Student: What is the target, and where does the binder sit?

Tutor: It is eL20, a protein of the archaeal large ribosomal subunit. The site spans an exposed strand edge and a neighbouring helix. All structures and binding effects here are computed predictions, not laboratory findings.

Student: The target sequence is: MLEVSAMERNAKRFEVSGKFVQKGKEKKFSMEVSAVNENDAAEKVLALFGSRNRLKRRNIAIGELKEVRGEK

The starting binder, a minibinder, is: DDDGKNVYPEIEGNKTKLFDEDGNVLMSITYEGAEKEEIIRIYDFAYRIVDYYNEYGRKKAKEFIEKEVEKLEEDDGLIRFILNAFYEAISEIQ

The predicted pose of the binder on its target:
């Protein structure tokens, strides 16, 4: 699909892990998101860090991204 | 106010989860490397968001989050991440 739309149709659950550096300190994260595919999941997580002008993508490293089943 | 179901937090250590009344996980985040001050801020925000949501509903909770995100500094990346995650989670309820 060319346009980014709401994830109402075939949303899946993904676990996205990664890290970023803030004031010389490494911080790590892991969270679940609903997304259509891996690219969508990664973009949603990156967006949670703010606009492009606030925290550059190169300062955030997505480490592991996997589809999750059996939520709960 | 809103007749919607309540949400329930589970906040322990470096973990933050949000549940609905049926026990479904609405949000699950684990983080490492946070300073003690950051953890205190995360706990405070999480409980306040839940209070806003349960007392006044989704719209009010989202407004609270938006205002707090606007106050954040560029160095508050972890806090921004957590607040935005809450925002998305409560937006997807129902």
């Amino acid at each position: 699909m060319l346009e980014v739309s709401a994830m109402e149709r075939n949303a899946k659950r993904f676990e996205v892990s990664g890290k970023f550096v803030q004031k010389g300190k490494e911080k790590k994260f892991s969270m679940e998101v609903s997304a259509v595919n891996e690219n969508d999941a990664a973009e949603k997580v990156l967006a949670l860090f703010g606009s492009r002008n606030r925290l550059k993508r190169r300062n955030i490293a997505i480490g592991e991204l996997k589809e999750v089943r059996g939520e709960k | 106010d809103d007749d919607g179901k309540n949400v329930y937090p589970e906040i322990e250590g470096n973990k933050t989860k949000l549940f609905d009344e049926d026990g479904n996980v609405l949000m699950s985040i684990t983080y490492e490397g946070a300073e003690k001050e950051e953890i205190i801020r995360i706990y405070d925000f999480a409980y306040r968001i839940v209070d806003y949501y349960n007392e006044y509903g989704r719209k009010k909770a989202k407004e609270f989050i938006e205002k707090e995100v606007e106050k954040l500094e560029e160095d508050d990346g972890l806090i921004r991440f957590i607040l935005n995650a809450f925002y998305e989670a409560i937006s997807e309820i129902q």

Is binding lost with the binder mutation Asp75→Glu?

Tutor: No, it is predicted to be preserved. Either acid in this loop forms a salt bridge with target Lys23 and a backbone hydrogen bond to target Gln22, so the extra length seems unimportant. The start remains the working design.

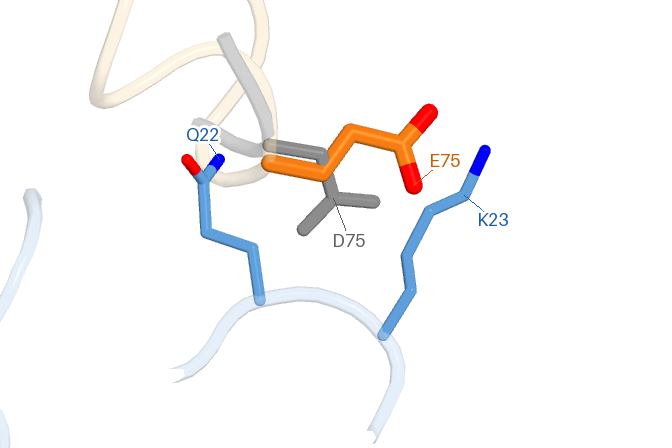
Asp75→Glu near target Gln22 and Lys23, with old side chains gray, new ones orange and target residues blue. In every panel, a dashed line is a polar contact in that particular model; some don't hold up in repeat predictions, and the text doesn't count them.

Student: What impact does Gly77→Glu/Phe81→Arg have?

Tutor: Predicted binding drops sharply, with no reliable bound arrangement. In the binder's third helix, Gly77 hydrogen-bonds through its backbone to target Gln22, and Phe81 rests against target Phe29, Met31, Leu48 and Phe49. Charge probably suits that greasy patch poorly, though either mutation could be responsible.

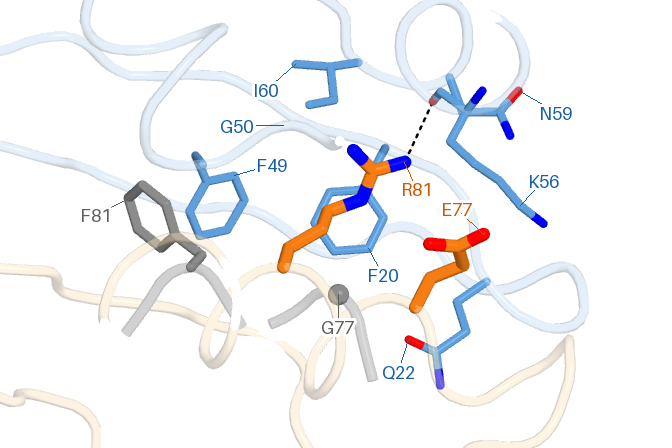
Gly77→Glu/Phe81→Arg with target Phe20, Gln22 and Phe49.

Student: Gain, loss or no change from Ser28→Phe/Glu32→Ile/Glu38→Tyr?

Tutor: A large predicted loss, again without a dependable placement. Binder Ser28 and Glu32, in the third strand, pair backbones with target Glu32 and Lys28, while binder Glu38, in the first helix, pairs its charge with target Lys27. Less polar side chains may fit these polar surroundings badly.

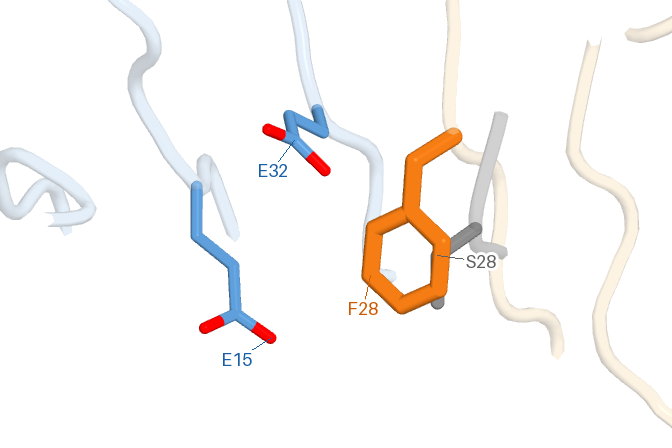
Ser28→Phe beside target Glu15 and Glu32.

Student: Is Glu74→Tyr/Asp75→Ser/Arg80→Met likely to hurt?

Tutor: No, the interaction probably stays the same. Binder loop position 74 stops leaning on target Arg54, and Ser75 gives up the salt bridge to target Lys23. Helix position 80 leaves target Phe49 and Gly50, but also sheds a positive charge near Arg54, which may compensate.

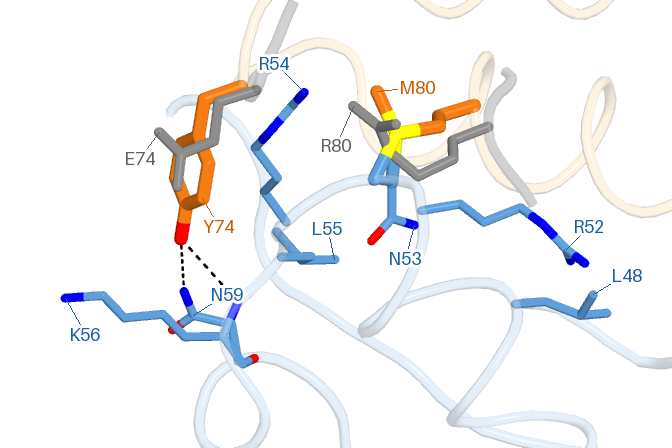
Arg80→Met and Glu74→Tyr around target Asn53, Arg54 and Leu55.

Student: What's the likely effect of Arg80→Phe?

Tutor: Likely no real change. The ring keeps arginine's contacts with target Phe49 and Gly50 and lies against target Arg54 without repelling it. Binder Leu78 loses touch with target Lys27, and no net benefit appears.

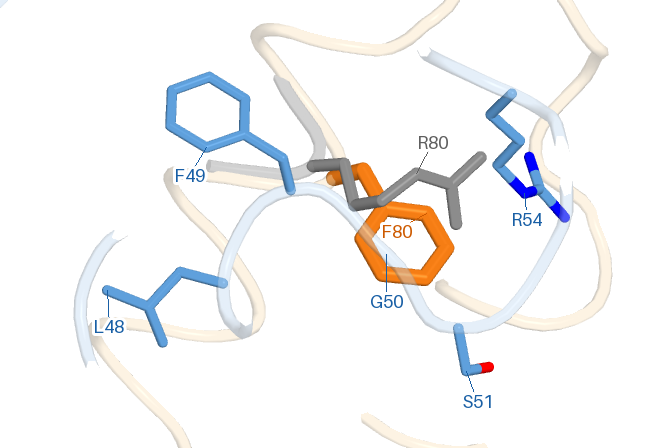
Arg80→Phe near target Phe49, Gly50 and Arg54.

Student: Is binding lost with Arg80→Leu/Phe81→Val?

Tutor: Yes, predicted binding declines. Both new side chains reach only target Phe49, so position 81 lets go of target Phe29, Met31 and Leu48. Since position 80 tolerates other replacements, valine underfilling the patch is the likelier cause.

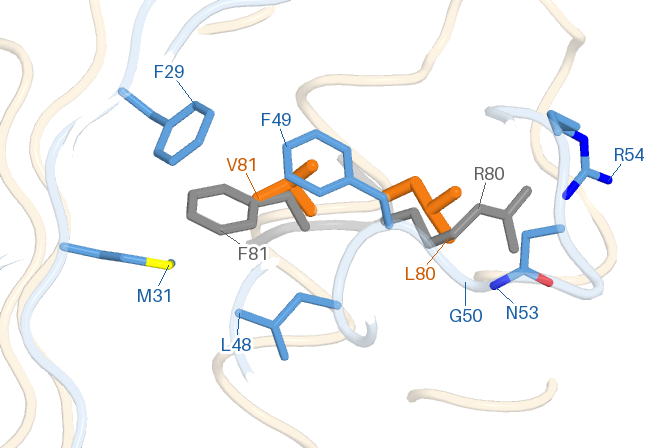
Arg80→Leu/Phe81→Val facing target Phe29, Met31, Leu48 and Phe49.

Student: What does Glu38→Asp do to binding strength?

Tutor: Modelled strength is about the same. The shorter acid trades target Lys27 for Lys23 and Gln22, while binder Glu35 picks up Lys27. These flexible lysines seem to accommodate different pairings.

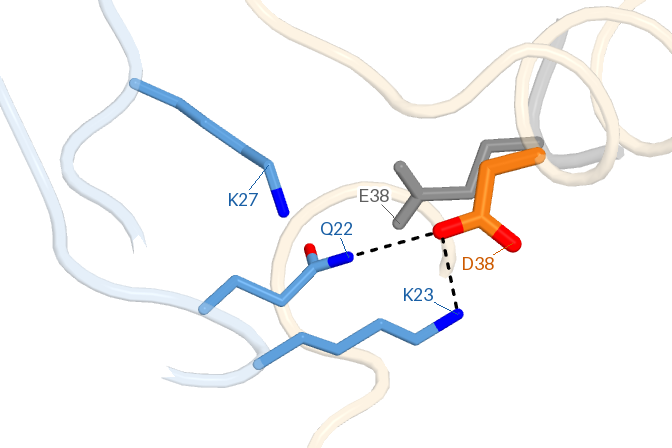
Glu38→Asp among target Gln22, Lys23 and Lys27.

Student: Gain, loss or no change from Phe81→Tyr/Asn84→Gln?

Tutor: A large predicted loss, leaving the binder's position uncertain. Binder Asn84, a helical turn beyond Phe81, touches target Leu48 and hydrogen-bonds to its backbone. A longer amide could spoil that geometry, and tyrosine brings a hydroxyl into the nonpolar patch.

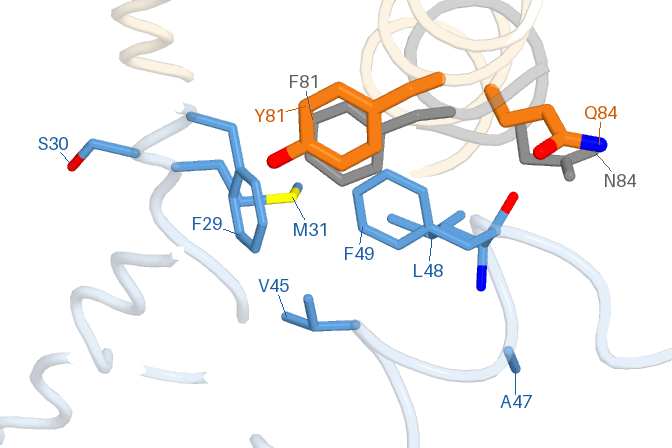
Phe81→Tyr/Asn84→Gln with target Phe29, Met31, Leu48 and Phe49.

Student: Would Asn84→Trp hurt the interaction?

Tutor: Yes, it likely does. Tryptophan lies against target Arg52, abandoning both the hydrogen bond and the packing at target Leu48. A new salt bridge from binder Glu88 to Arg52 apparently cannot make up for that.

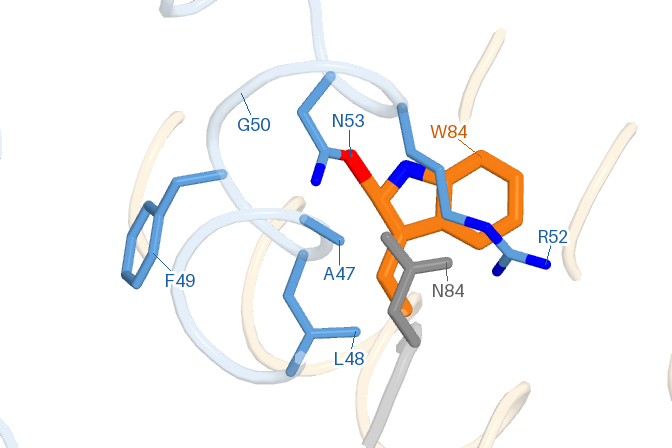
Asn84→Trp near target Leu48 and Arg52.

Student: What should we expect from Leu78→Phe?

Tutor: Likely little change. Early in the binder's third helix, either hydrophobic side chain covers target Phe20 and Lys27. The backbone hydrogen bonds from binder positions 77 and 78 to target Gln22 disappear, perhaps offset by the broader ring.

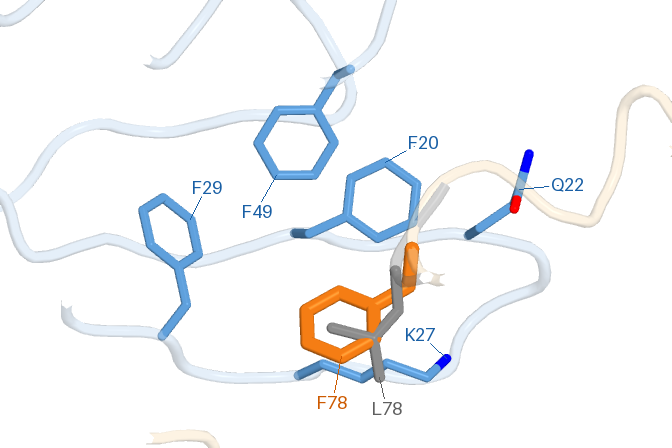
Leu78→Phe beside target Phe20, Gln22 and Lys27.

Student: Is binding lost with Ser28→Arg/Thr30→Asp/Glu88→Leu?

Tutor: No, a gain is predicted, and this becomes the working design. Where serine offered backbone pairing, binder Arg28 forms salt bridges with target Glu15 and Glu32. Binder Asp30 keeps the backbone bond to target Ser30, and helix position 88 still only grazes target Leu48. Complementary charge is a plausible reason, but no mutation is isolated.

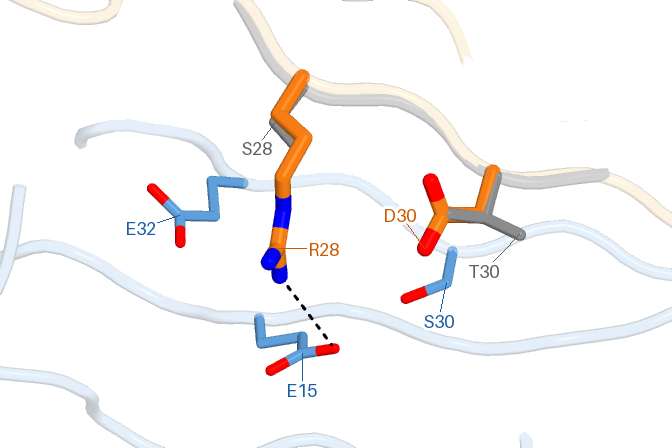
Ser28→Arg and Thr30→Asp opposite target Glu15, Ser30 and Glu32.

Student: What is the impact of Tyr31→Val/Gly77→Ser?

Tutor: Predicted binding strengthens, and both mutations join the working design. Binder Ser77 nestles against target Phe20 and Gln22, where glycine made a backbone hydrogen bond. Strand residue Val31, like tyrosine, just brushes target Lys28 and Phe29. The added packing may help, or valine's preference for strands, even though binder Arg28 loses its bridge to target Glu15.

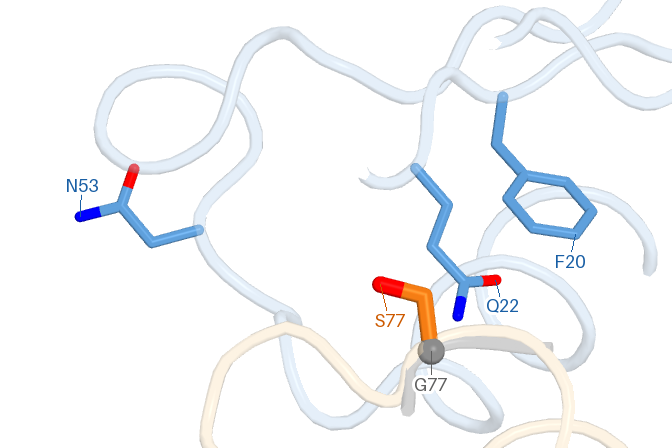
Gly77→Ser with target Phe20 and Gln22.

Student: Gain, loss or no change from Ile29→Gln?

Tutor: A predicted loss. This binder strand position touches target Met31 either way, but a polar amide is probably a poorer partner for methionine, and glutamine favors strands less than isoleucine does.

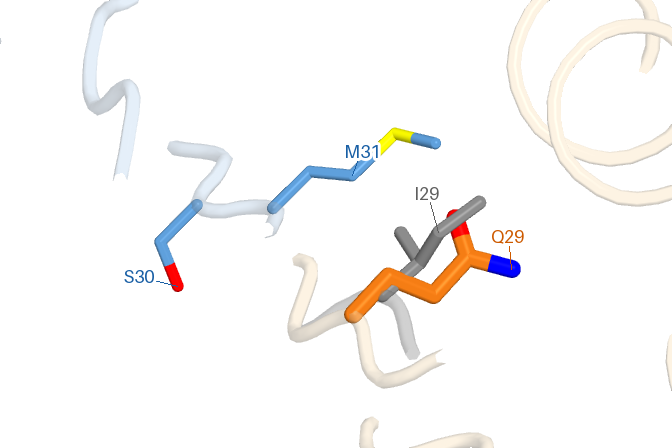
Ile29→Gln by target Ser30 and Met31.

Student: Is Phe81→Tyr/Ala85→Asn likely to hurt?

Tutor: Yes, predicted binding weakens. Tyrosine keeps phenylalanine's partners, and binder Asn85, in the same helix, presses on target Met31, which alanine only skims. Both put polar groups into a hydrophobic area, a possible cost that cannot be assigned to either alone.

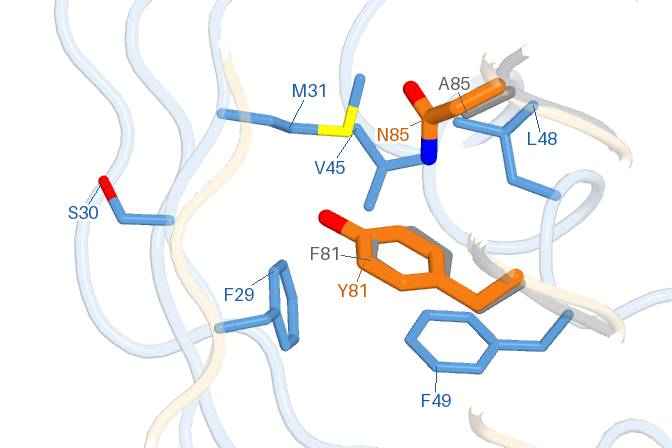
Phe81→Tyr/Ala85→Asn near target Phe29, Met31 and Leu48.

Student: What's the likely effect of Phe81→Trp?

Tutor: Likely a large loss in binding. Tryptophan still meets target Phe29, Met31, Leu48 and Phe49, so the contacts alone don't explain it. The bigger ring may fit the space poorly.

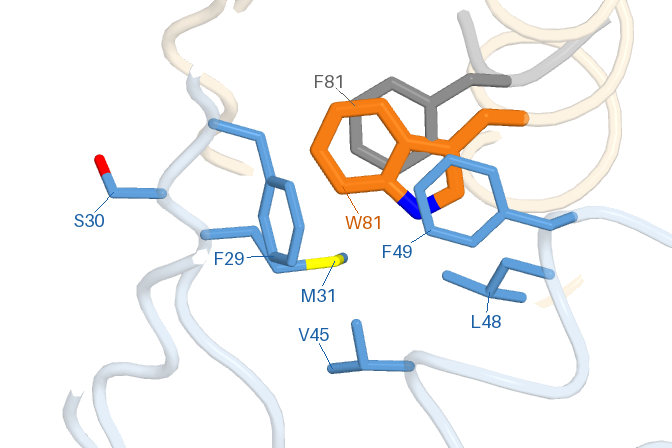
Phe81→Trp amid target Phe29, Met31, Leu48 and Phe49.

Student: Is binding lost with Glu74→Gln/Leu78→Ser?

Tutor: Yes, modelled binding declines. Binder position 74 has no lasting contact before or after. Binder Ser78 adds a hydrogen bond to target Gln22 but no longer covers target Phe20. As phenylalanine is tolerated there, hydrophobic bulk seems to matter more.

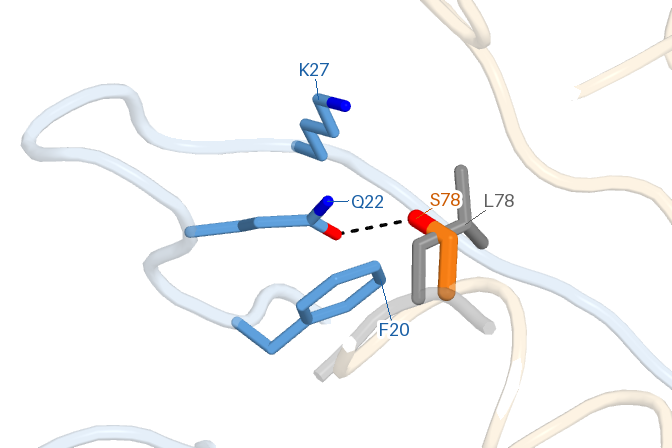
Leu78→Ser with target Phe20, Gln22 and Lys27.

Student: How does Arg28→Phe/Glu38→Gln/Ser91→Gln affect binding strength?

Tutor: Predicted strength falls steeply. Binder Phe28 retains backbone pairing with target Glu32 but cannot form the salt bridge. Binder Gln38 reduces the bridge with target Lys27 to a hydrogen bond, and helix position 91 stays out of steady contact. The lost charge pairs are the probable cause.

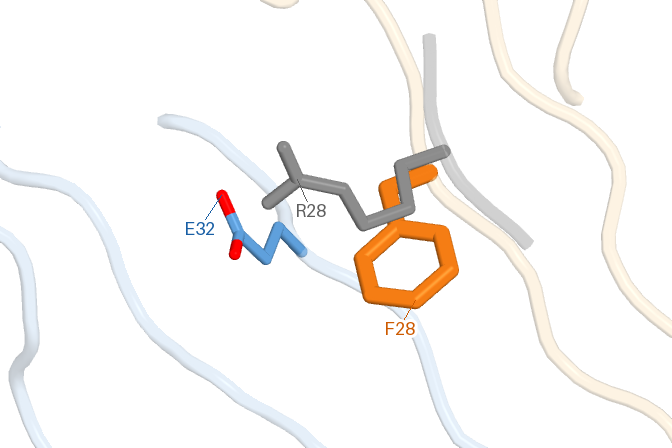
Arg28→Phe beside target Glu32.

Student: Gain, loss or no change from Val31→Ile?

Tutor: No real change is predicted. The longer side chain settles against target Phe29, which valine only grazes, without evident benefit. Valine stays.

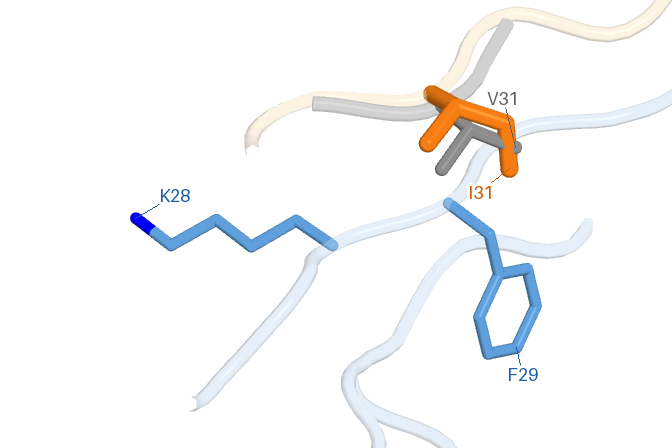
Val31→Ile near target Lys28 and Phe29.

Student: Would Asp2→Pro hurt the interaction?

Tutor: No, it is predicted to help, and it is kept. Neither residue in this loop at the binder's N-terminus has a stable target contact, so the interface offers no explanation.

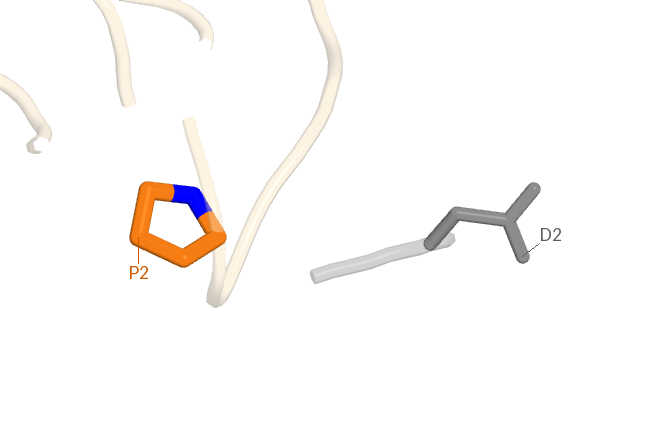
Asp2→Pro, with the old binder overlaid on the new pose and no target residue close enough to draw.

Student: Which design comes out best?

Tutor: The one carrying Asp2→Pro/Ser28→Arg/Thr30→Asp/Tyr31→Val/Gly77→Ser/Glu88→Leu, predicted to bind far better than the start, with a confidently modelled interface.

Its sequence is: DPDGKNVYPEIEGNKTKLFDEDGNVLMRIDVEGAEKEEIIRIYDFAYRIVDYYNEYGRKKAKEFIEKEVEKLEEDDSLIRFILNAFYLAISEIQ

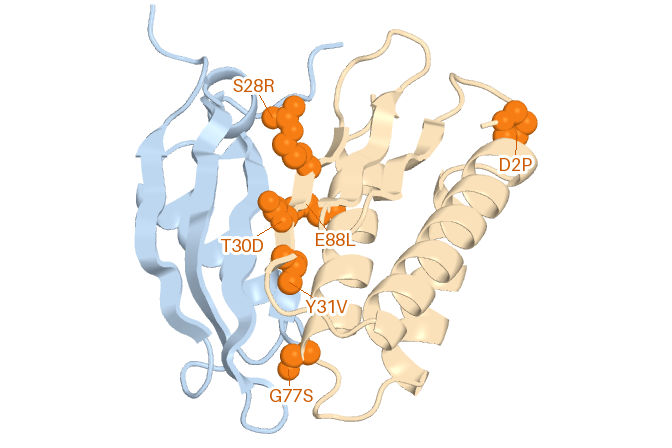
The final complex, with the target pale blue, the binder pale orange and the changed side chains as orange spheres.

Student: So what does this target want from a binder?

Tutor: The predictions favor a strand pairing with target Lys28, Ser30 and Glu32, beside a helix covering the hydrophobic patch. Phenylalanine suits binder position 81, as every mutant replacing it fares worse. Binder Ile29 should meet target Met31, leucine or phenylalanine at 78 should cover target Phe20, and Asn84 should hydrogen-bond to the backbone of target Leu48.

Around that core they favor complementary charges: binder Arg28 facing target Glu32, and an acid at 38 near the target's lysines. Binder Val31 and Ser77 are supported only as a pair, and Pro2 helps for unclear reasons. Positions 75 and 80 are forgiving. The things to avoid are polar replacements at 29 and 78, tryptophan at 81 or 84, and removing the charges at 28 and 38 together.